The target is a bacterial NIPSNAP domain-containing protein.

Target sequence: MAFYELRKYKIRRGKMNDWLKLMEGEIIPFQVSRGMVITASFRGENDDSVYIWMRRFNSEKERERLYKAVYEHPQWVNEIAPRVGKLIHREKIEVQRVIPTKKSTTQ

Starting nanobody, numbered sequentially along the chain: QLQLVESGGGLVQAGGSLRLSCTASGFTFEMGWFRQGPGKEREFVASILYSESDINYADSVKGRFTISRDNAKNTLYLQMNSLKSEDTAVYYCAAIKYDDRGGYSYENYFKYWGKGTRVTVSS

Structure prediction before any mutation:
Amino acid sequence: MAFYELRKYKIRRGKMNDWLKLMEGEIIPFQVSRGMVITASFRGENDDSVYIWMRRFNSEKERERLYKAVYEHPQWVNEIAPRVGKLIHREKIEVQRVIPTKKSTTQ
Amino acid sequence: QLQLVESGGGLVQAGGSLRLSCTASGFTFEMGWFRQGPGKEREFVASILYSESDINYADSVKGRFTISRDNAKNTLYLQMNSLKSEDTAVYYCAAIKYDDRGGYSYENYFKYWGKGTRVTVSS
């Protein structure tokens, strides 16, 4: 059954623009190239520390396969991941699993 | 399921050295060492990312302990030099598998834990 990860990140002080450059220029294209479906990307309107984004998976088995394809990849572990830690507070990442409601425009 | 197996513990005299190893059954984004001394709570010792770009040490071990990893063998090491009696503890290997999870605190950030290996430093 399809589900989404709603992911909320806390961005380090003064780093939002650098984060968006990395996230939109490298992370999202890389994850999409490996087969991930990224459906939303938002920043806080008045809170420069808030970044929220969503990924869709068709099943837990697909999520595990795509996680391996992305997070074990040399591009991620050697190039992207070290830069992520300089821009966000990994210890404050929040992830919620959600499913669409019947009338959601996102299915 | 990811499994972690520590080895290399033993009895050593103060001022001596010991090298701990931890073999993981698969990929790990971050690995670390924790320890629990007699009657004490478990405490952080050191951690290292897969890329080896971020290494962290507890103040009590800086300059004496060196963490490293061999990614080809899925193995984490802790080289312990200039050992003191207060280093006596059970040492635990800990890991998180993927760079995708939020940590709530150090004790809840690492999801996978070994059974521990005992280090005794005699005076």

Every structure and outcome below reflects a computer prediction of the interface, and none was measured in a lab.

Round 1 put aspartate in place of the binder's Tyr98, which lay against the target's Tyr67, Lys68, Tyr71 and Glu72 and hydrogen-bonded to Glu72. Predicted affinity fell sharply from that of the starting design. The variant could not be placed reliably on the target, probably because a short, charged side chain could not cover the surface that the ring had.

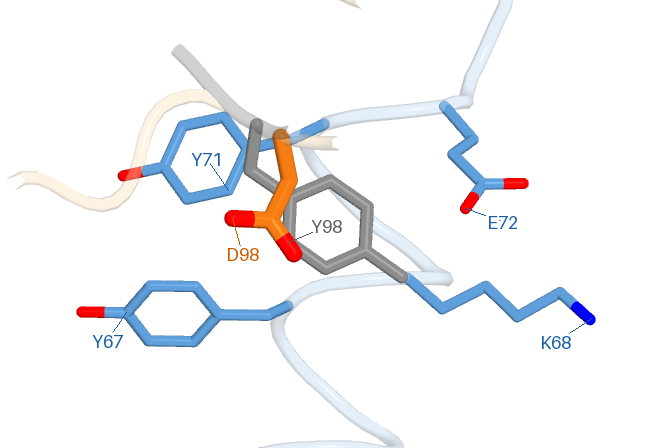
Aspartate (orange) in place of the binder's Tyr98 (gray), with the target's Tyr67, Lys68, Tyr71 and Glu72 in blue. Here and below, any dashes link polar atoms that lie close in one sampled model; the text follows the consensus of the predictions, so the two can differ.

Round 2, again from the starting design, tried tyrosine in place of Ser51, a binder residue that only grazed the target's Val77, Asn78 and Pro82. Predicted affinity fell, and no dependable binding arrangement emerged. There may have been too little room for a large ring so near this helical stretch of the target.

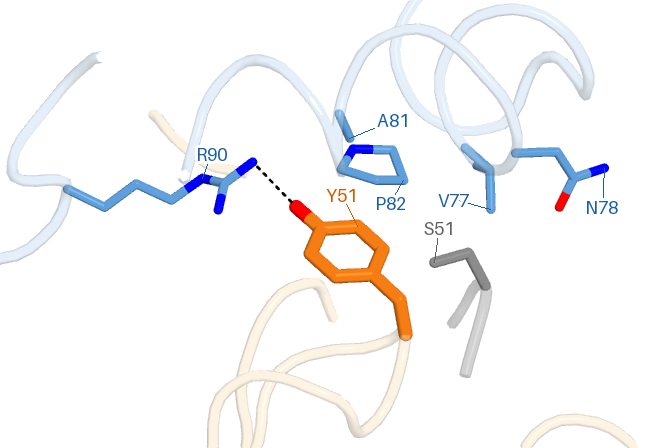
Tyrosine in place of Ser51, with the target's Val77, Asn78, Ala81, Pro82 and Arg90.

In round 3, lysine in place of Tyr98 removed the binder ring that met the target's Tyr67, Lys68, Tyr71 and Glu72. The result was a steep fall in predicted affinity, with no trustworthy model of the complex. Lysine could in principle have paired with Glu72, yet it fared as poorly as aspartate, suggesting that losing the tyrosine mattered more than the sign of the new charge.

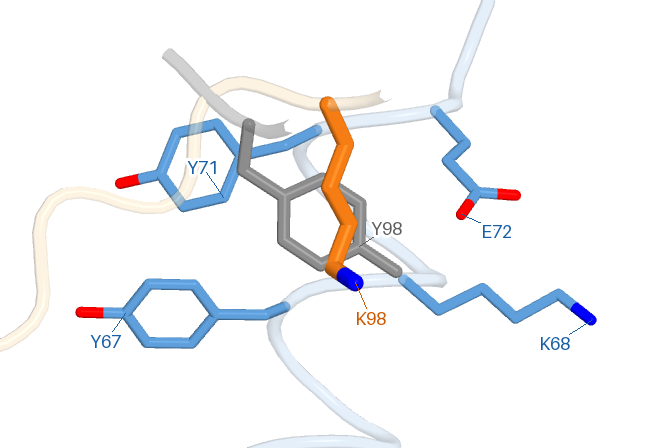
Lysine in place of Tyr98, with the target's Tyr67, Lys68, Tyr71 and Glu72.

The mutation in round 4 was valine in place of the binder's Phe27, whose ring rested on the target's Tyr71, Glu72 and Val77. Predicted affinity fell a long way, and the binder's position became uncertain. Although hydrophobic, valine is short and branches near the backbone, so it probably could not reach across this patch.

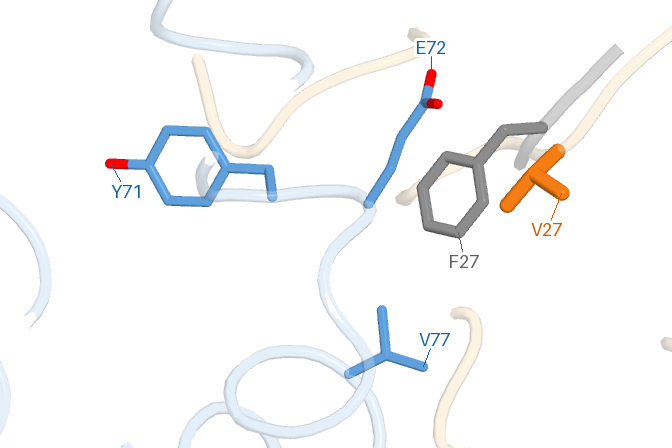
Valine in place of Phe27, with the target's Tyr71, Glu72 and Val77.

Round 5 put threonine in place of Phe27, again changing the binder's contact with the target's Tyr71, Glu72 and Val77. Predicted affinity fell heavily, leaving the starting design as the current lead. No reliable complex was modelled. Threonine has much the same shape as valine and is more polar, so it likely shared the problem of reach.

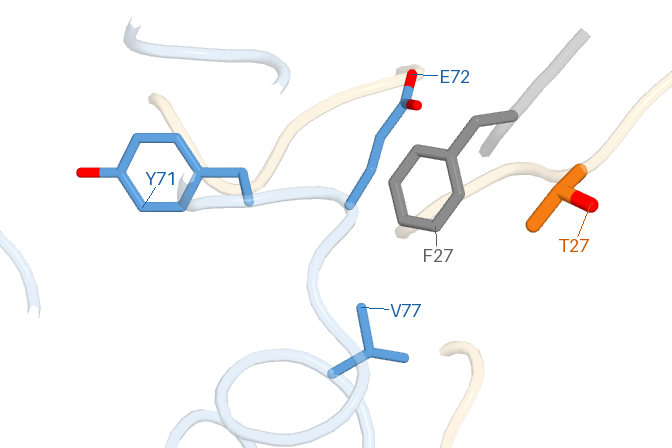
Threonine in place of Phe27, with the target's Tyr71, Glu72 and Val77.

Round 6 tried arginine in place of the binder's Tyr109, which made only glancing contact with the target's Arg90. Predicted affinity rose, and this variant became the current lead. Arg109 lay against the target's Arg90 and Glu91, despite sharing Arg90's positive charge. Elsewhere, the binder's Arg101 gained a salt bridge to the target's Glu5 and contact with its Val95, while the binder's Gly102 formed a backbone-to-backbone hydrogen bond with the target's Ile93. The binder's Phe29 and Ser53 lost touch with the target's Arg90 and Pro82, respectively. The benefit may have come as much from reseating the binder's long loop as from the arginine's own contacts.

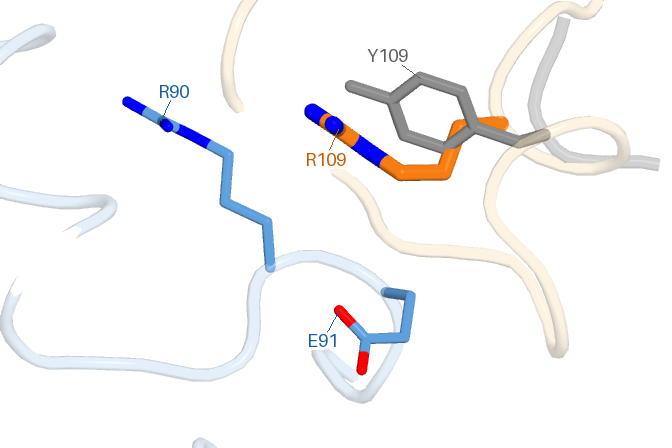
Arginine in place of Tyr109, with the target's Arg90 and Glu91.

Round 7 kept Arg109 and added arginine in place of Tyr106, a binder residue with no lasting contact with the target. Predicted affinity stayed about level, and the mutation was not carried forward. The new side chain did not engage the target either, which likely explains the indifference.

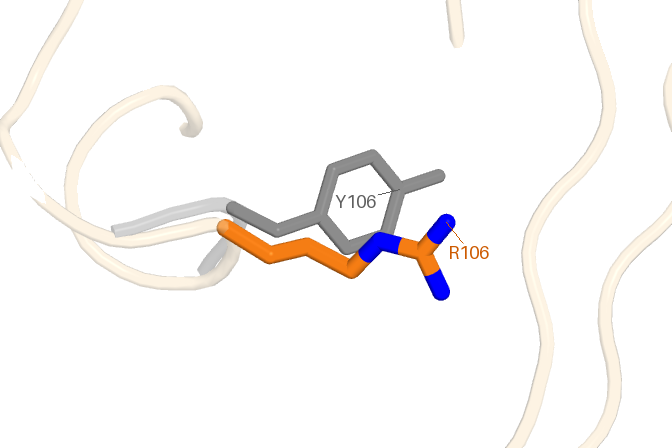
Arginine in place of Tyr106, with no target residue near enough to draw.

In round 8 the binder received glutamate in place of Asp99. The aspartate had sat against the target's Trp76 and Arg90, with a hydrogen bond to the former and a salt bridge to the latter. Against the current lead, predicted affinity fell. Glutamate kept those interactions and also reached the target's Ala81. Next door, the binder's Asp100 gained a salt bridge to the target's Arg7, but left its Tyr71 and came near the negative charge of its Glu5. The longer side chain may have pushed the loop out of position, though such mixed changes do not settle the cause.

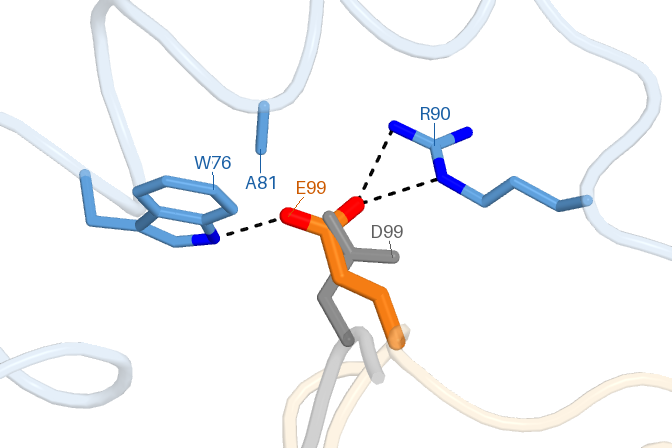
Glutamate in place of Asp99, with the target's Trp76, Ala81 and Arg90.

Round 9 put methionine in place of the binder's Phe27, which in the current lead touched the target's Glu72 and Val77. Predicted affinity fell. Methionine reached the same residues, but the binder's Phe29 lost the target's Ala81, and the binder's Tyr98 moved its hydrogen bond from Glu72 to Glu64 on the target. Glu72 instead formed a salt bridge with the binder's Lys97. A flexible chain apparently filled the site without holding the surrounding interface as the ring had.

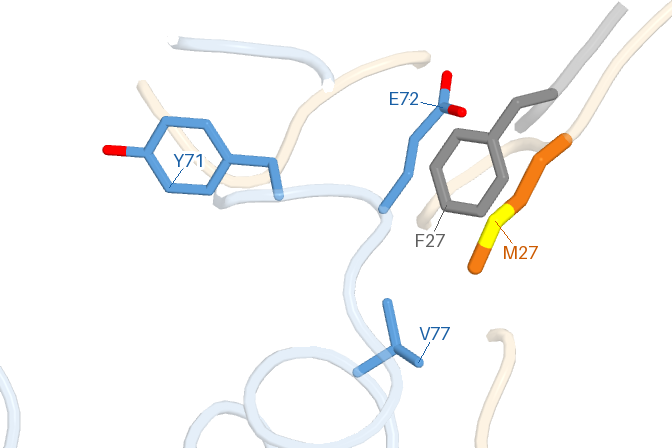
Methionine in place of Phe27, with the target's Tyr71, Glu72 and Val77.

Round 10 tested serine in place of the binder's Asp100, which lay against the target's Tyr67 and Tyr71, hydrogen-bonded to Tyr67, and used its backbone to bond with the target's Arg7. The mutation brought a fall in predicted affinity. Serine kept the packing and the backbone bond but lost the hydrogen bond to Tyr67, and the binder's Arg101 let go of the target's Glu5 and Val95. The aspartate seems to have helped position its neighbour.

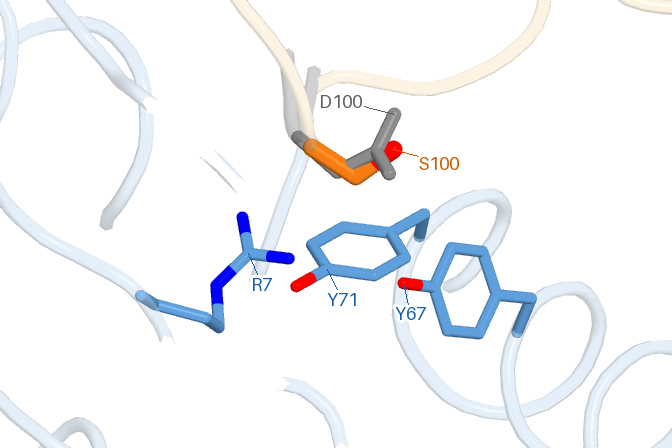
Serine in place of Asp100, with the target's Arg7, Tyr67 and Tyr71.

For round 11, histidine in place of Arg109 changed the binder side chain lying along the target's Arg90 and Glu91. Predicted affinity fell below that of the current lead. Histidine made no persistent contact, and the links from the binder's Arg101 and Gly102 to the target's Glu5, Val95 and Ile93 disappeared. They had arrived with Arg109 and now left with it, supporting the idea that it helped seat the loop.

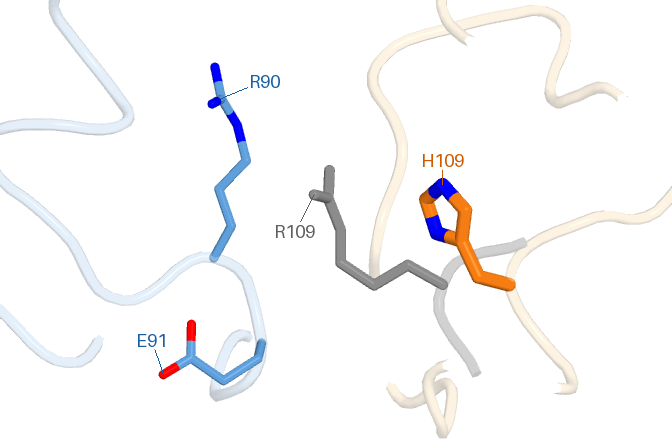
Histidine in place of Arg109, with the target's Arg90 and Glu91.

Round 12 put leucine in place of the binder's Arg101. That arginine formed a salt bridge with the target's Glu5 and touched its Val95, while sitting near its positively charged Arg7 and Arg63. Predicted affinity fell. Leucine merely brushed the target's Arg7, Arg90, Ile93 and Val95, and the binder's Gly102 lost its backbone bond to Ile93. The salt bridge and the long reach were probably worth more than any relief from charge repulsion.

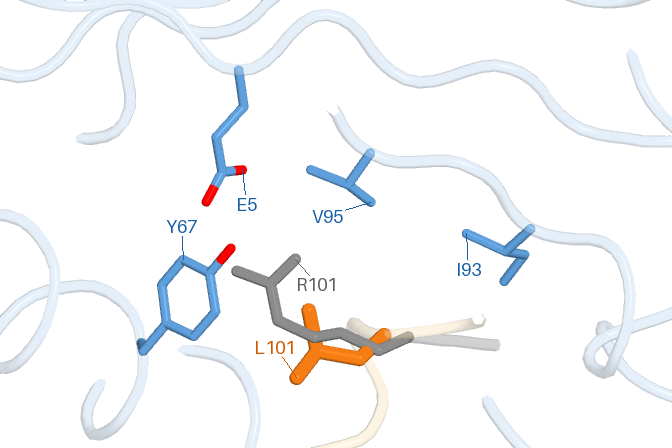
Leucine in place of Arg101, with the target's Glu5, Tyr67, Ile93 and Val95.

Round 13 tried phenylalanine in place of the binder's Leu49, which had no consistent contact with the target. Predicted affinity rose sharply, and the design carrying Phe49 and Arg109 became the current lead. The new ring lay against the target's Arg90, although the binder's Asp100 lost its hydrogen bond to the target's Tyr67 in this model. Aromatic rings pair well with arginine's flat, charged end, so a cation–π interaction is a plausible reason.

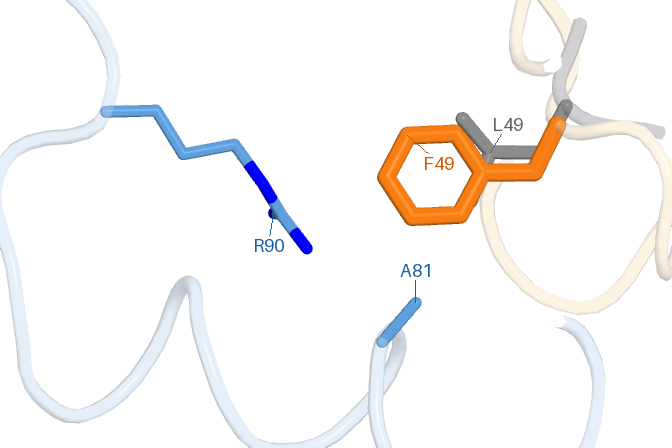
Phenylalanine in place of Leu49, with the target's Ala81 and Arg90.

The mutation in round 14 was glycine in place of the binder's Tyr104, which only skimmed the target's Glu91. A rise in predicted affinity followed, and Gly104 joined the current lead. Its backbone hydrogen-bonded to the backbone of Glu91. Glycine can adopt conformations that other residues resist, and it may have let the loop approach closely enough to make this bond.

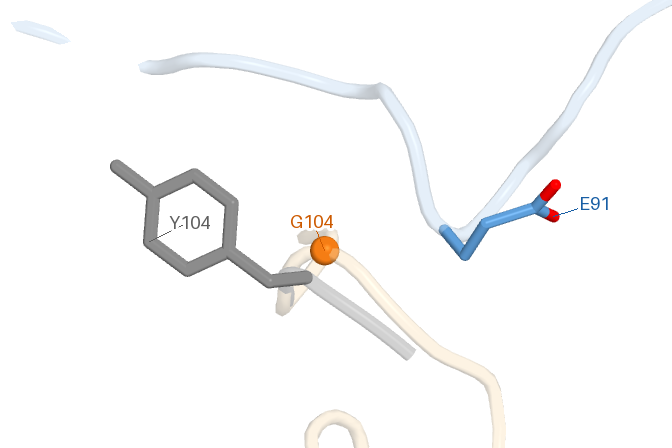
Glycine in place of Tyr104, with the target's Glu91.

Round 15 put arginine in place of the binder's Phe27, which still rested on the target's Glu72 and Val77. Predicted affinity fell steeply, and the variant had no well-defined position on the target. Arginine has ample length and a charge complementary to Glu72, so the result suggests that this patch favored nonpolar packing over charge pairing.

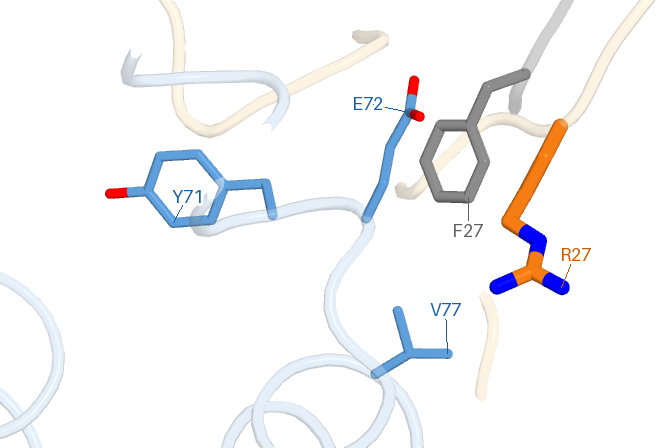
Arginine in place of Phe27, with the target's Tyr71, Glu72 and Val77.

Round 16 tested alanine in place of the binder's Ser51, which in the current lead sat against the target's Asn78. There was a large fall in predicted affinity. Alanine no longer met Asn78 and only grazed the target's Ala81. The serine hydroxyl may have suited its polar neighbour or supported the loop's shape, but the contacts do not explain so large an effect.

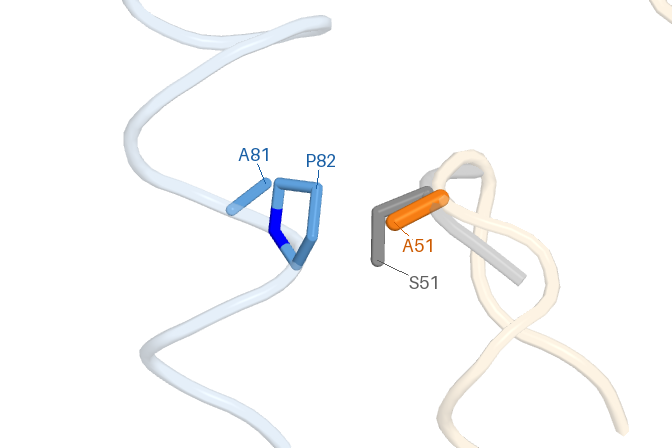
Alanine in place of Ser51, with the previous binder overlaid on the new pose and the target's Ala81 and Pro82 drawn.

The best design of the series was that of round 14, with phenylalanine in place of Leu49, glycine in place of Tyr104 and arginine in place of Tyr109. Its predicted affinity was far above that of the starting design, and its interface was modelled with confidence.

Final sequence: QLQLVESGGGLVQAGGSLRLSCTASGFTFEMGWFRQGPGKEREFVASIFYSESDINYADSVKGRFTISRDNAKNTLYLQMNSLKSEDTAVYYCAAIKYDDRGGGSYENRFKYWGKGTRVTVSS

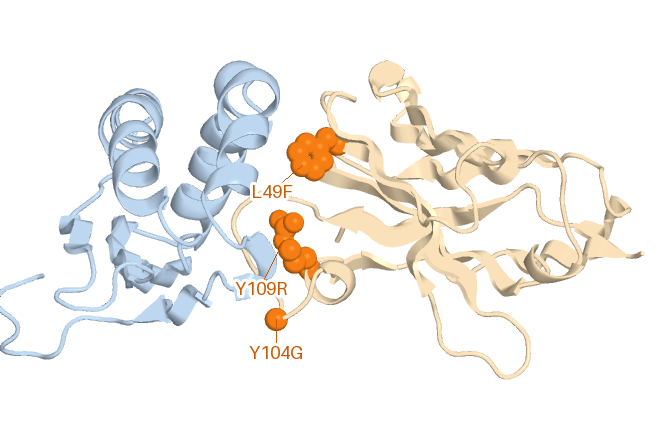
The whole final complex, with the target in pale blue, the binder in pale orange and the side chains that differ from the start as orange spheres.

On the target's helical surface around Tyr67, Tyr71, Glu72 and Val77, the predictions favored aromatic rings at binder positions 27 and 98. Alongside them, the binder's Phe29, Tyr50 and small, polar Ser51 met the target's Ala81, Val77 and Asn78, respectively. Short acidic side chains were preferred at binder position 99, facing the target's Trp76 and Arg90, and at 100, whose hydrogen bond to the target's Tyr67 was present again in the final model.

Around the target's Arg90 and Glu91, the predictions favored phenylalanine at binder position 49 and arginine at 109. They also favored arginine at 101 to pair with the target's Glu5, and a run of binder glycines from 102 to 104 bonding to the target's backbone at Ile93 and Glu91. The mutations to avoid, by these predictions, were small, flexible or charged replacements for the binder's Phe27, either charge at 98, a bulky ring or loss of the hydroxyl at 51, a longer acid at 99, and shorter, largely uncharged side chains at 100, 101 or 109.